# Shaping a nanobody against a DUF86 protein

The target is a DUF86 domain-containing protein from Coriobacteriia.

Target sequence: MNEKEADAIAQIAMYCEKIKRAQEKFFPTKDLFNEEALYRDGCAFYVQQIGEHVNDLSEGFIAAHAEIPWHQIRGFRNVIAHAYGNVDAEILWETITEDIPRLAEFCIHLQDERL

Starting nanobody, numbered sequentially along the chain: QVQLQESGGGLEQAGDSLRLSCAASGLTFSIGSMGWFRQAPGKEREFVAYIRRLFGDTYYTNSVKGRFTISRDNAKNTVYLQMNSLKPEDTAVYYCARIRNPDGIDSPENYDYWGQGTQVTVSS

In silico complex, binder last:
């Protein structure tokens, strides 16, 4: 993993951590997520940033780590949104509760393996 | 305005195979994590299979494990149910649905959008 890729992984891990802290701060209930725009829009921004940093990963890196769906994660940069600019709260909620923790574990594990 | 449409149902013999499709239509619908349910005459709607949107993890009710395979094609916004080794007890109307609350993937009340259903009939 080159320096550009290592930095991208560190950035992705950082945004995963920001989502985790937001979840802890708001005592992650779906009702609060639906009612609190700053919580929802903040998490949407972090998810979008995760998607942007995938652009710094080479195709070789992506092929070597295919257990993570990097091409689909890159789609996060377009924000999970419906027409009229609204975020799809259902997809975002599943992403931050079910998917982001797995991505975070991978990134941390990969950083630890670099020694 | 978002619609789910099942297709591919029909009459089959026991031991045959059938592939169901569930296509999403609508201007802004992103196909999410999806489940298949079935309802036999006089019975409640029961969970069959589920597939996650991002990582693609799959889950099955015990009676279909090893015979049915759920898959997805993100380019087509379509989810499939490949049904092999069909049995008469698989006879039902099959529905696809999009998850709303992933804390209970086997509970119909946790799904927001439902298709109209496609009939599968398996004769002995």
């Amino acid at each position: 993993m080159n320096e550009k890729e290592a930095d991208a992984i560190a950035q992705i891990a950082m945004y995963c951590e920001k989502i985790k802290r937001a979840q802890e701060k708001f005592f992650p209930t779906k009702d609060l997520f639906n009612e609190e725009a700053l919580y929802r829009d903040g998490c949407a921004f972090y998810v979008q940033q995760i998607g942007e940093h995938v652009n710094d990963l080479s195709e070789g890196f992506i092929a070597a780590h295919a257990e993570i769906p990097w091409h689909q994660i890159r789609g996060f940069r377009n924000v999970i949104a419906h027409a009229y600019g609204n975020v799809d709260a259902e997809i975002l909620w599943e992403t931050i509760t079910e998917d982001i923790p797995r991505l975070a574990e991978f990134c941390i594990h990969l950083q630890d393996e670099r020694l | 305005q978002v619609q789910l449409q099942e297709s591919g149902g029909g009459l089959e013999q026991a031991g045959d195979s059938l592939r169901l499709s569930c296509a999403a239509s609508g201007l802004t619908f992103s196909i999410g994590s999806m489940g298949w349910f079935r309802q036999a005459p006089g019975k409640e709607r029961e969970f069959v299979a589920y597939i996650r949107r991002l990582f693609g993890d799959t889950y099955y009710t015990n009676s279909v494990k090893g015979r049915f395979t759920i898959s997805r094609d993100n380019a087509k916004n379509t989810v499939y149910l490949q049904m092999n080794s069909l049995k008469p007890e698989d006879t039902a109307v099959y529905y696809c649905a999009r998850i709303r609350n992933p804390d209970g993937i086997d509970s119909p009340e946790n799904y927001d959008y439902w298709g109209q259903g496609t009939q599968v009939t398996v004769s002995s």

All structures and outcomes here are computed predictions, plausible but untested by experiment.

## The CDR2 contacts and the loops around them

What comes of glycine in place of the binder's Phe29, with arginine in place of both Leu54 and Pro102? Phe29 grazes target His82, Leu54 nestles against target Pro69, Gln72, Ile73, Phe76 and Asp99, and Pro102 rests on target Glu98.

Result: The variant ranks far lower than the starting design, which remains the reference, and has no reliable binding pose. A charge in Leu54's largely nonpolar patch may be costly, though the three replacements cannot be separated.

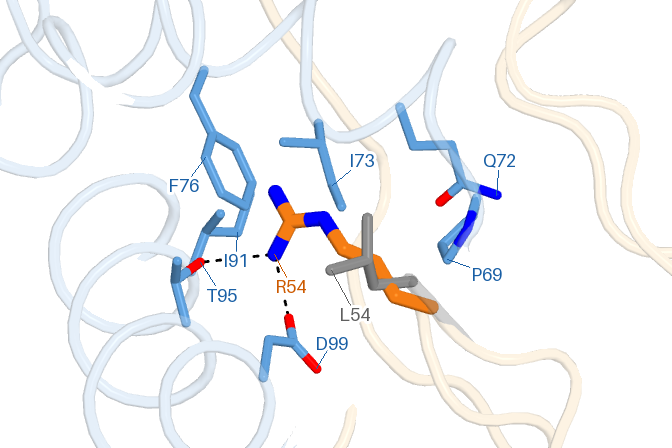
Arginine in place of Leu54 near target Pro69, Ile73 and Phe76, with the old side chain gray, the new one orange and target residues blue. Dashes in these pictures mark polar contacts in a single prediction; some don't hold up in repeat predictions, and the text doesn't count them.

What does glycine in place of Arg52 do? This binder arginine lies against target Glu98 and forms a salt bridge with it, while sitting near the like-charged target Arg102.

Result: The replacement is expected to reduce affinity sharply, and the model cannot place the binder with confidence. Glycine probably deprives an acidic stretch of the target of a useful positive partner.

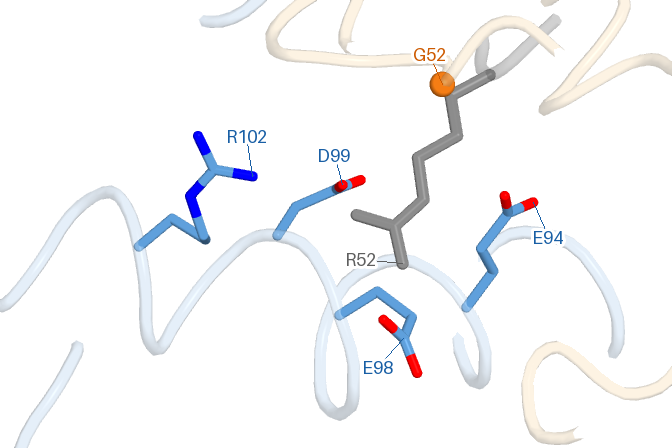
Glycine in place of Arg52, beside target Glu94, Glu98 and Arg102.

How does the binder fare with aspartate in place of Phe29, tyrosine in place of Ser33 and leucine in place of Ile99? Ser33 hydrogen-bonds to target Glu94, which Ile99 brushes, and Phe29 just reaches target His82.

Result: It ranks far lower, with no dependable pose. Tyrosine may be too bulky for the serine's spot, but either of the other replacements could contribute.

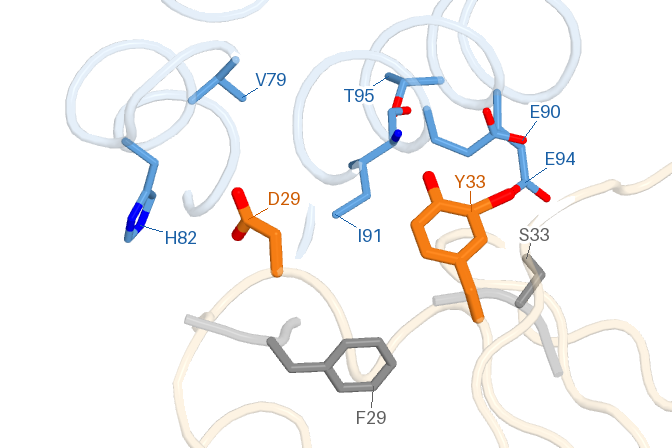
Tyrosine in place of Ser33 and aspartate in place of Phe29, with target His82, Ile91 and Glu94.

What about glycine in place of Arg52, joined by valine in place of Pro102 and asparagine in place of Asp112? The binder's Arg52 and Pro102 both meet target Glu98, and Asp112 sits near another acid, target Glu90.

Result: A large reduction in affinity is expected, and the pose is uncertain. Glycine at 52 is already damaging alone, so this says little about its companions.

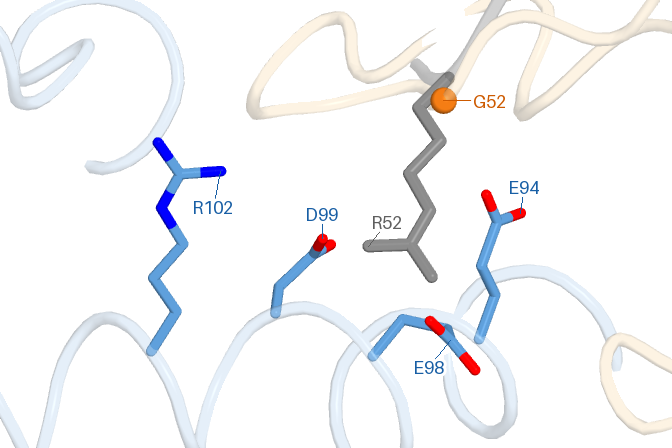
Glycine in place of Arg52, facing target Glu94, Glu98, Asp99 and Arg102.

What happens with leucine in place of Arg53 and asparagine in place of Leu54? Arg53 leans on target Ile91 and hydrogen-bonds to Thr95, while Leu54 covers the patch around target Phe76.

Result: This pair ranks far lower and yields no trustworthy pose. Reversing the order of polar and nonpolar side chains plausibly mismatches both sites.

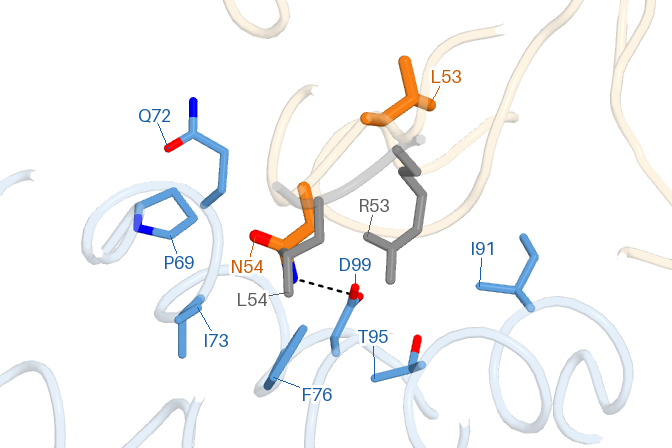
Asparagine in place of Leu54 and leucine in place of Arg53, near target Phe76, Ile91 and Thr95.

## Around target Glu90, Glu94 and Asp99

Does lysine in place of Arg100 make a difference? This CDR3 arginine sits close to a like charge, target Lys30.

Result: Predicted affinity is essentially unchanged, and the reference keeps its arginine. The lysine only skims target Lys30 and Glu90, and binder Arg52 is no longer close to target Arg102. Keeping the positive charge probably keeps the balance much the same.

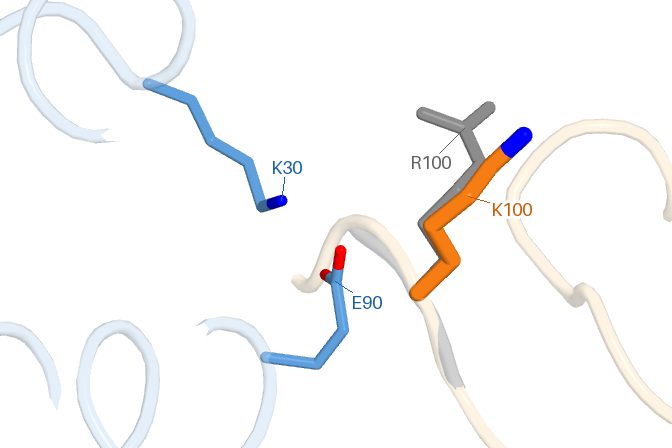
Lysine in place of Arg100, with target Lys30 and Glu90.

What follows from proline in place of Ser33, alanine in place of Tyr50 and aspartate in place of Pro102? Target Glu94 has a hydrogen bond with Ser33 and a faint contact with Tyr50, and Pro102 sits against target Glu98.

Result: The variant ranks far below the reference, without a convincing pose. Proline lacks serine's hydroxyl and aspartate brings a negative charge toward target Glu98, so there are several possible causes.

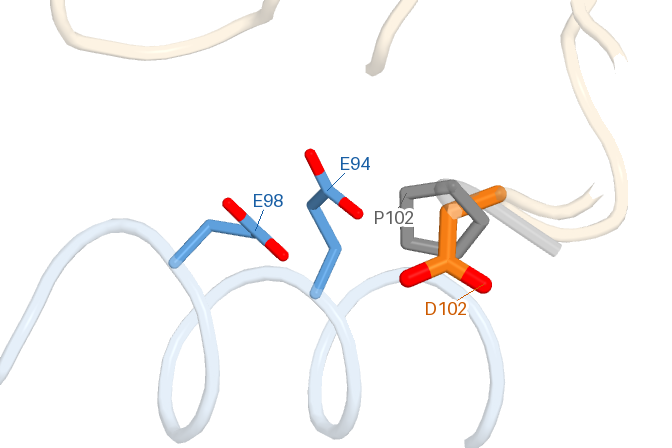
Aspartate in place of Pro102, near target Glu94 and Glu98.

How does leucine in place of Tyr50 perform? The binder's tyrosine makes only glancing contact with target Glu94.

Result: It is expected to enhance affinity, and this variant becomes the reference. Leu50 has no lasting target contact, but binder Arg52 gains a salt bridge to target Glu94 and sits clear of target Arg102. Binder Arg100 settles against target Glu90, and Pro102 against target Trp93. A smaller side chain may give its neighbours room to fit.

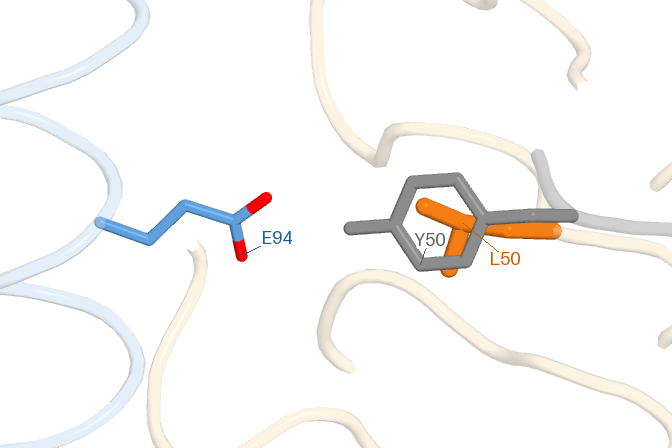
Leucine in place of Tyr50, beside target Glu94.

What does isoleucine in place of Leu54 change? The leucine touches target Pro69, Gln72, Ile73, Phe76 and Asp99.

Result: The variant ranks higher and is the new reference, carrying Leu50 and Ile54. The isoleucine's packing narrows to target Phe76 and Asp99, while binder Phe29 now presses on target His82 and Ile91. An equally nonpolar but differently branched side chain may let CDR1 seat more closely.

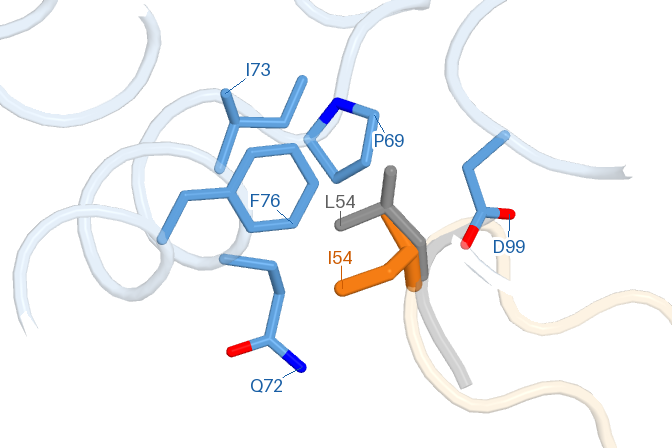
Isoleucine in place of Leu54, among target Pro69, Gln72, Ile73, Phe76 and Asp99.

And isoleucine in place of Ser33? The binder's serine makes a hydrogen bond to target Glu94.

Result: This ranks lower and is not kept. Ile33 lies against target Glu94 and hydrogen-bonds to it through its own backbone, but binder Arg52 switches its salt bridge from target Glu94 to Glu98. Binder Arg98 loses its bridge to target Asp88, and Thr28 its backbone hydrogen bond to target His82. The added bulk seems to disturb the surrounding polar network.

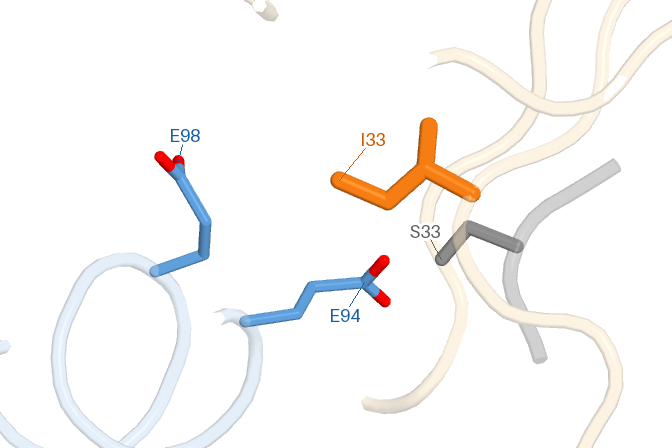
Isoleucine in place of Ser33, with target Glu94 and Glu98.

## Target Ile91, Thr95 and the charges beside them

What is the effect of alanine in place of Gly32, aspartate in place of Arg53 and asparagine in place of Ile99? Arg53 hydrogen-bonds to target Thr95, while Gly32 and Ile99 lightly touch target Ile91 and Glu94, respectively.

Result: The combination is expected to reduce affinity greatly, and no clear pose emerges. Reversing the charge at 53, next to an acidic helix, is a reasonable but unproven suspect.

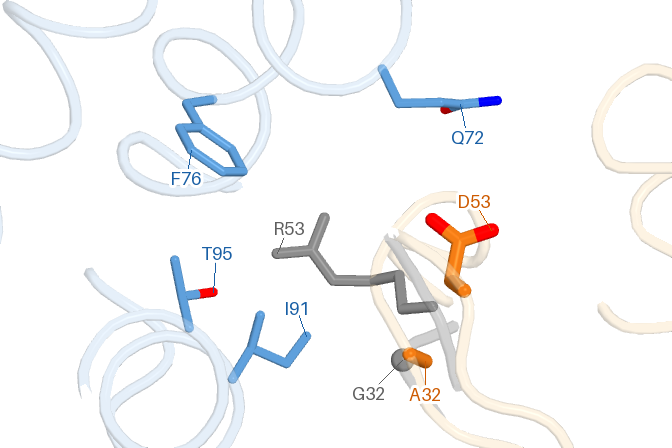
Aspartate in place of Arg53 and alanine in place of Gly32, near target Ile91 and Thr95.

How do isoleucine in place of Phe29, tyrosine in place of Ser33 and leucine in place of Arg53 work together? Phe29 lies against target Val79, His82, Asp88 and Ile91. Ser33 and Arg53 hydrogen-bond to target Glu94 and Thr95, respectively.

Result: The variant ranks far lower, and its placement is unreliable. Tyr33 and Leu53 each appear in an earlier low-ranking combination, which hints that the original hydrogen bonds matter, though neither is tested alone.

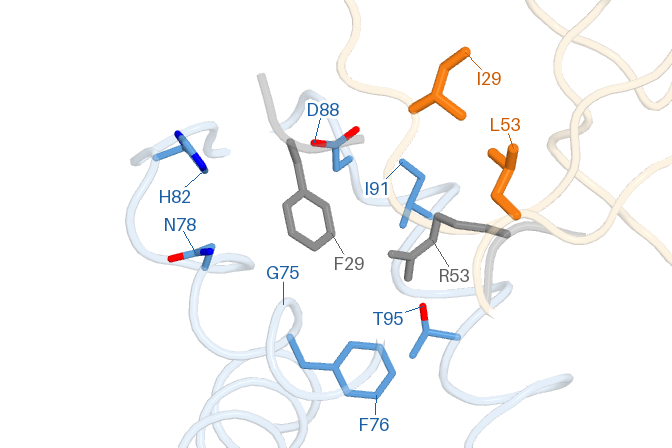
Isoleucine in place of Phe29 and leucine in place of Arg53, laid onto the reference's pose near target His82, Ile91 and Thr95.

What comes of asparagine in place of Arg52, methionine in place of Asp57 and isoleucine in place of Arg98? These binder residues form salt bridges with target Glu94, Arg102 and Asp88, in that order.

Result: Expected affinity drops steeply, and the model finds no firm pose. Neutral side chains cannot make these bridges, so lost charge pairing is the likely cause.

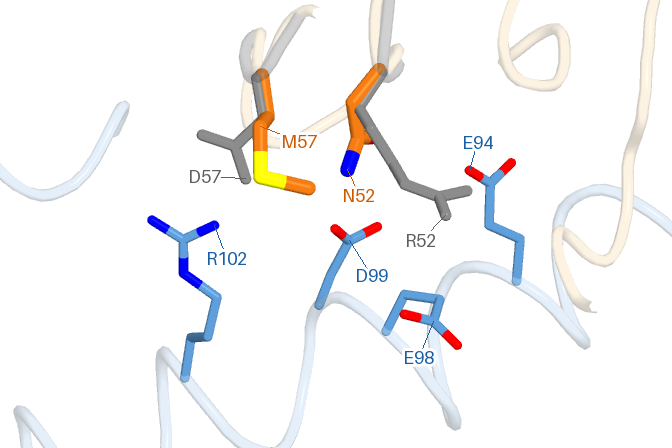
Methionine in place of Asp57 and asparagine in place of Arg52, laid onto the reference's pose near target Glu94 and Arg102.

What about histidine in place of Arg53 and lysine in place of Ile99? Arg53 has its hydrogen bond to target Thr95, and Ile99 only brushes target Glu94.

Result: The pair ranks lower, leaving the reference as it is. His53 makes marginal contacts around target Thr95, and Lys99 finds no stable partner. Binder Arg98 gains packing against target Ile91, but Thr28 and Phe29 lose their hold on target His82, as Arg100 does on target Glu90. Histidine may be too short to stand in for arginine.

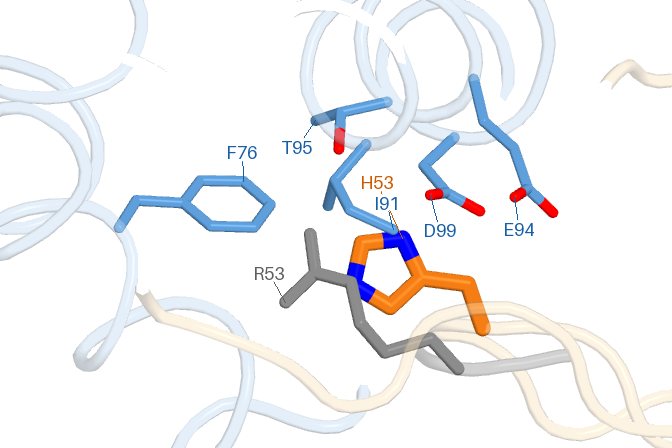
Histidine in place of Arg53, with target Ile91, Glu94, Thr95 and Asp99.

## The surfaces near target Gly75, Lys30 and Pro69

What happens with tyrosine in place of Phe29 and histidine in place of Leu50? Phe29 rests on target Val79, His82, Asp88 and Ile91, whereas Leu50 has no persistent target contact.

Result: The pair is expected to enhance affinity, and both replacements enter the reference. Tyr29 hydrogen-bonds to the backbone of target Gly75 and fits against target Asn78, Val79 and Ile91, although binder Thr28 loses its bond to target His82. The new hydroxyl offers a plausible explanation. His50 makes no steady contact but could act indirectly.

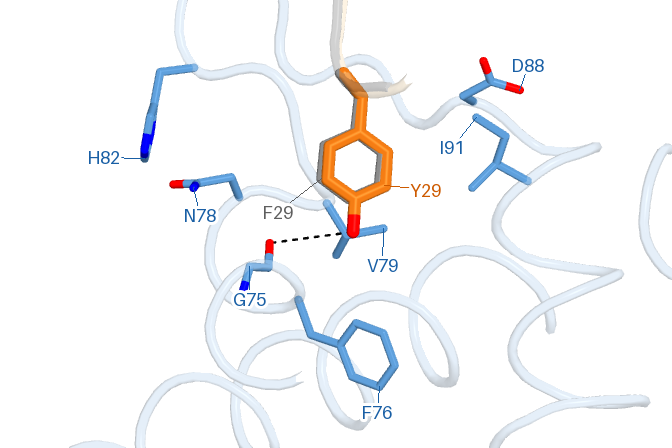
Tyrosine in place of Phe29, near target Gly75, Asn78, Val79 and Ile91.

How does the binder fare with lysine in place of Arg100, glycine in place of Asp103 and alanine in place of Asp112? Arg100 lies on target Glu90, and its backbone hydrogen-bonds to the like-charged target Lys30. Asp103 and Asp112 sit near target Glu98 and Glu90, respectively.

Result: It ranks higher, and all three replacements carry forward. Lys100 keeps the backbone bond and packing, while Gly103 and Ala112 make no lasting contacts. Binder Arg98 gains a salt bridge to target Glu90, and Asn101 a hydrogen bond to target Lys30. Since lysine alone makes little difference in the starting design, relief of repulsion between acids is the likelier reason.

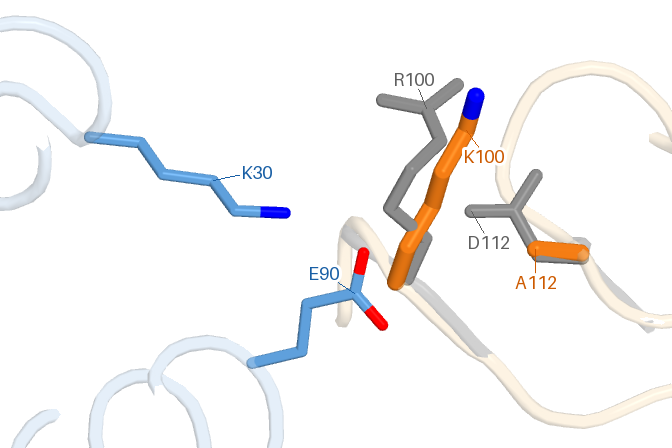
Lysine in place of Arg100 and alanine in place of Asp112, with target Lys30 and Glu90.

What follows from arginine in place of Thr28, tyrosine in place of Arg53 and glutamate in place of Asn101? Thr28 grazes target Ala81 and Asp88, Arg53 meets target Ile91 and Thr95, and Asn101 hydrogen-bonds to target Lys30.

Result: The variant is expected to reduce affinity and is set aside. Glu101 forms a salt bridge with target Lys30, Tyr53 touches target Ile91 and bonds through its backbone to target Gln72, and Arg28 finds no steady partner. These gains may not repay the loss of the bond to target Thr95 and of binder Tyr29's contacts with target Gly75, Asn78 and Ile91.

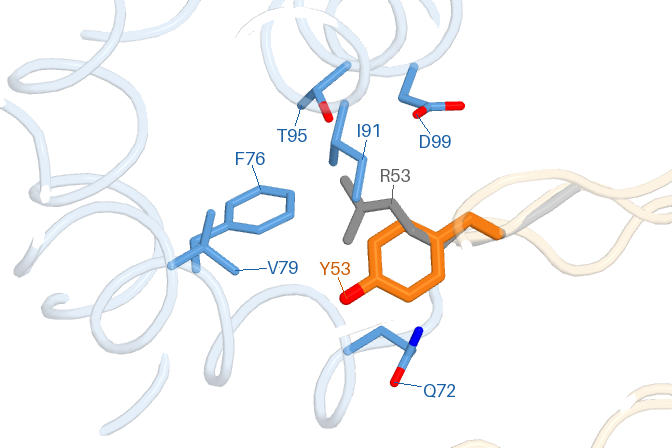
Tyrosine in place of Arg53, near target Gln72, Ile91 and Thr95.

What do threonine in place of Gly32 and tyrosine in place of Phe55 bring? Gly32 just reaches target Ile91, and Phe55 sits against target Ile68, Pro69, Asp99 and Arg102.

Result: The variant ranks lower, so the reference stands. Thr32 leans on target Ile91, and Tyr55 gives up target Ile68 while hydrogen-bonding to the backbone of target Asp99 and Leu103. Binder Tyr29 trades target Val79 for His82, and Arg52 loses its bridge to target Glu94. The new bonds may come at the expense of the fit elsewhere.

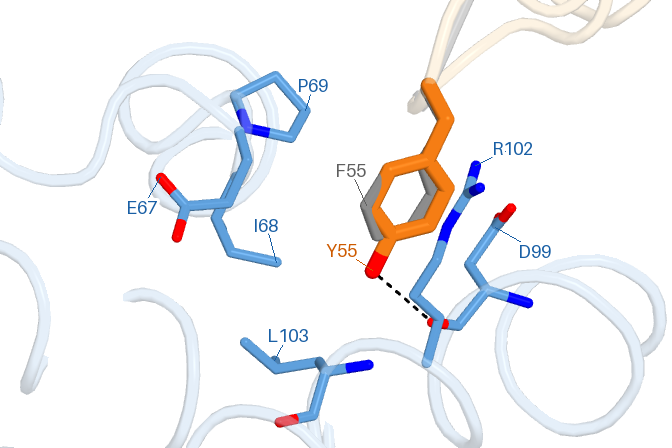
Tyrosine in place of Phe55, among target Ile68, Pro69, Asp99, Arg102 and Leu103.

## The interface as a whole

The best design carries Tyr29, His50, Ile54, Lys100, Gly103 and Ala112. It ranks far higher than the starting nanobody, and its interface is predicted with confidence.

Final sequence: QVQLQESGGGLEQAGDSLRLSCAASGLTYSIGSMGWFRQAPGKEREFVAHIRRIFGDTYYTNSVKGRFTISRDNAKNTVYLQMNSLKPEDTAVYYCARIKNPGGIDSPENYAYWGQGTQVTVSS

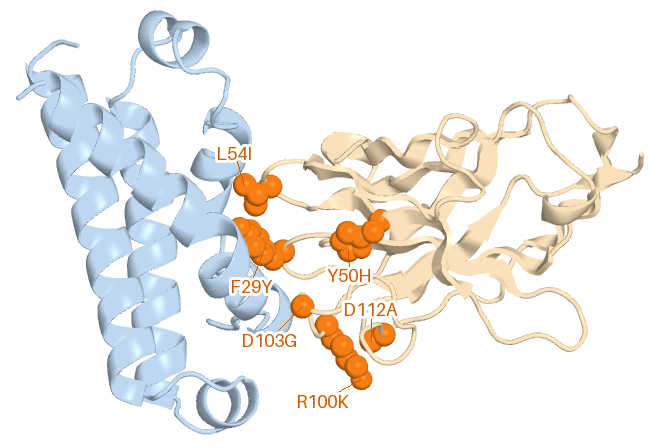
The whole final complex, with the target pale blue, the binder pale orange and the side chains that differ from the start as orange spheres.

The predictions favor a binder that complements the target's acidic face. Binder Arg52 pairs with target Glu94, and Arg98 with target Asp88 and Glu90, while Asp57 answers the positive target Arg102. The evidence is most direct for Arg52, the only one of these replaced alone. Small, polar Ser33 and long Arg53 supply hydrogen bonds to target Glu94 and Thr95.

Nonpolar packing comes from the binder's Ile54 at target Phe76, Phe55 at target Ile68 and Pro69, and Pro102 at target Trp93. The favored design also has an aromatic ring with a hydroxyl at 29, reaching the backbone of target Gly75, and something smaller than tyrosine at 50. Its Lys100 backbone and Asn101 hold target Lys30.

The predictions argue against acidic CDR3 residues near target Glu90 and Glu98, bulk at binder position 33, and removal of the salt bridges. Polar residues at 54 and substitutes for Arg53 also look unfavorable, though they appear only in combinations. Any added contact needs weighing against the whole interface, because several variants gain a bond in one place, lose others and rank lower.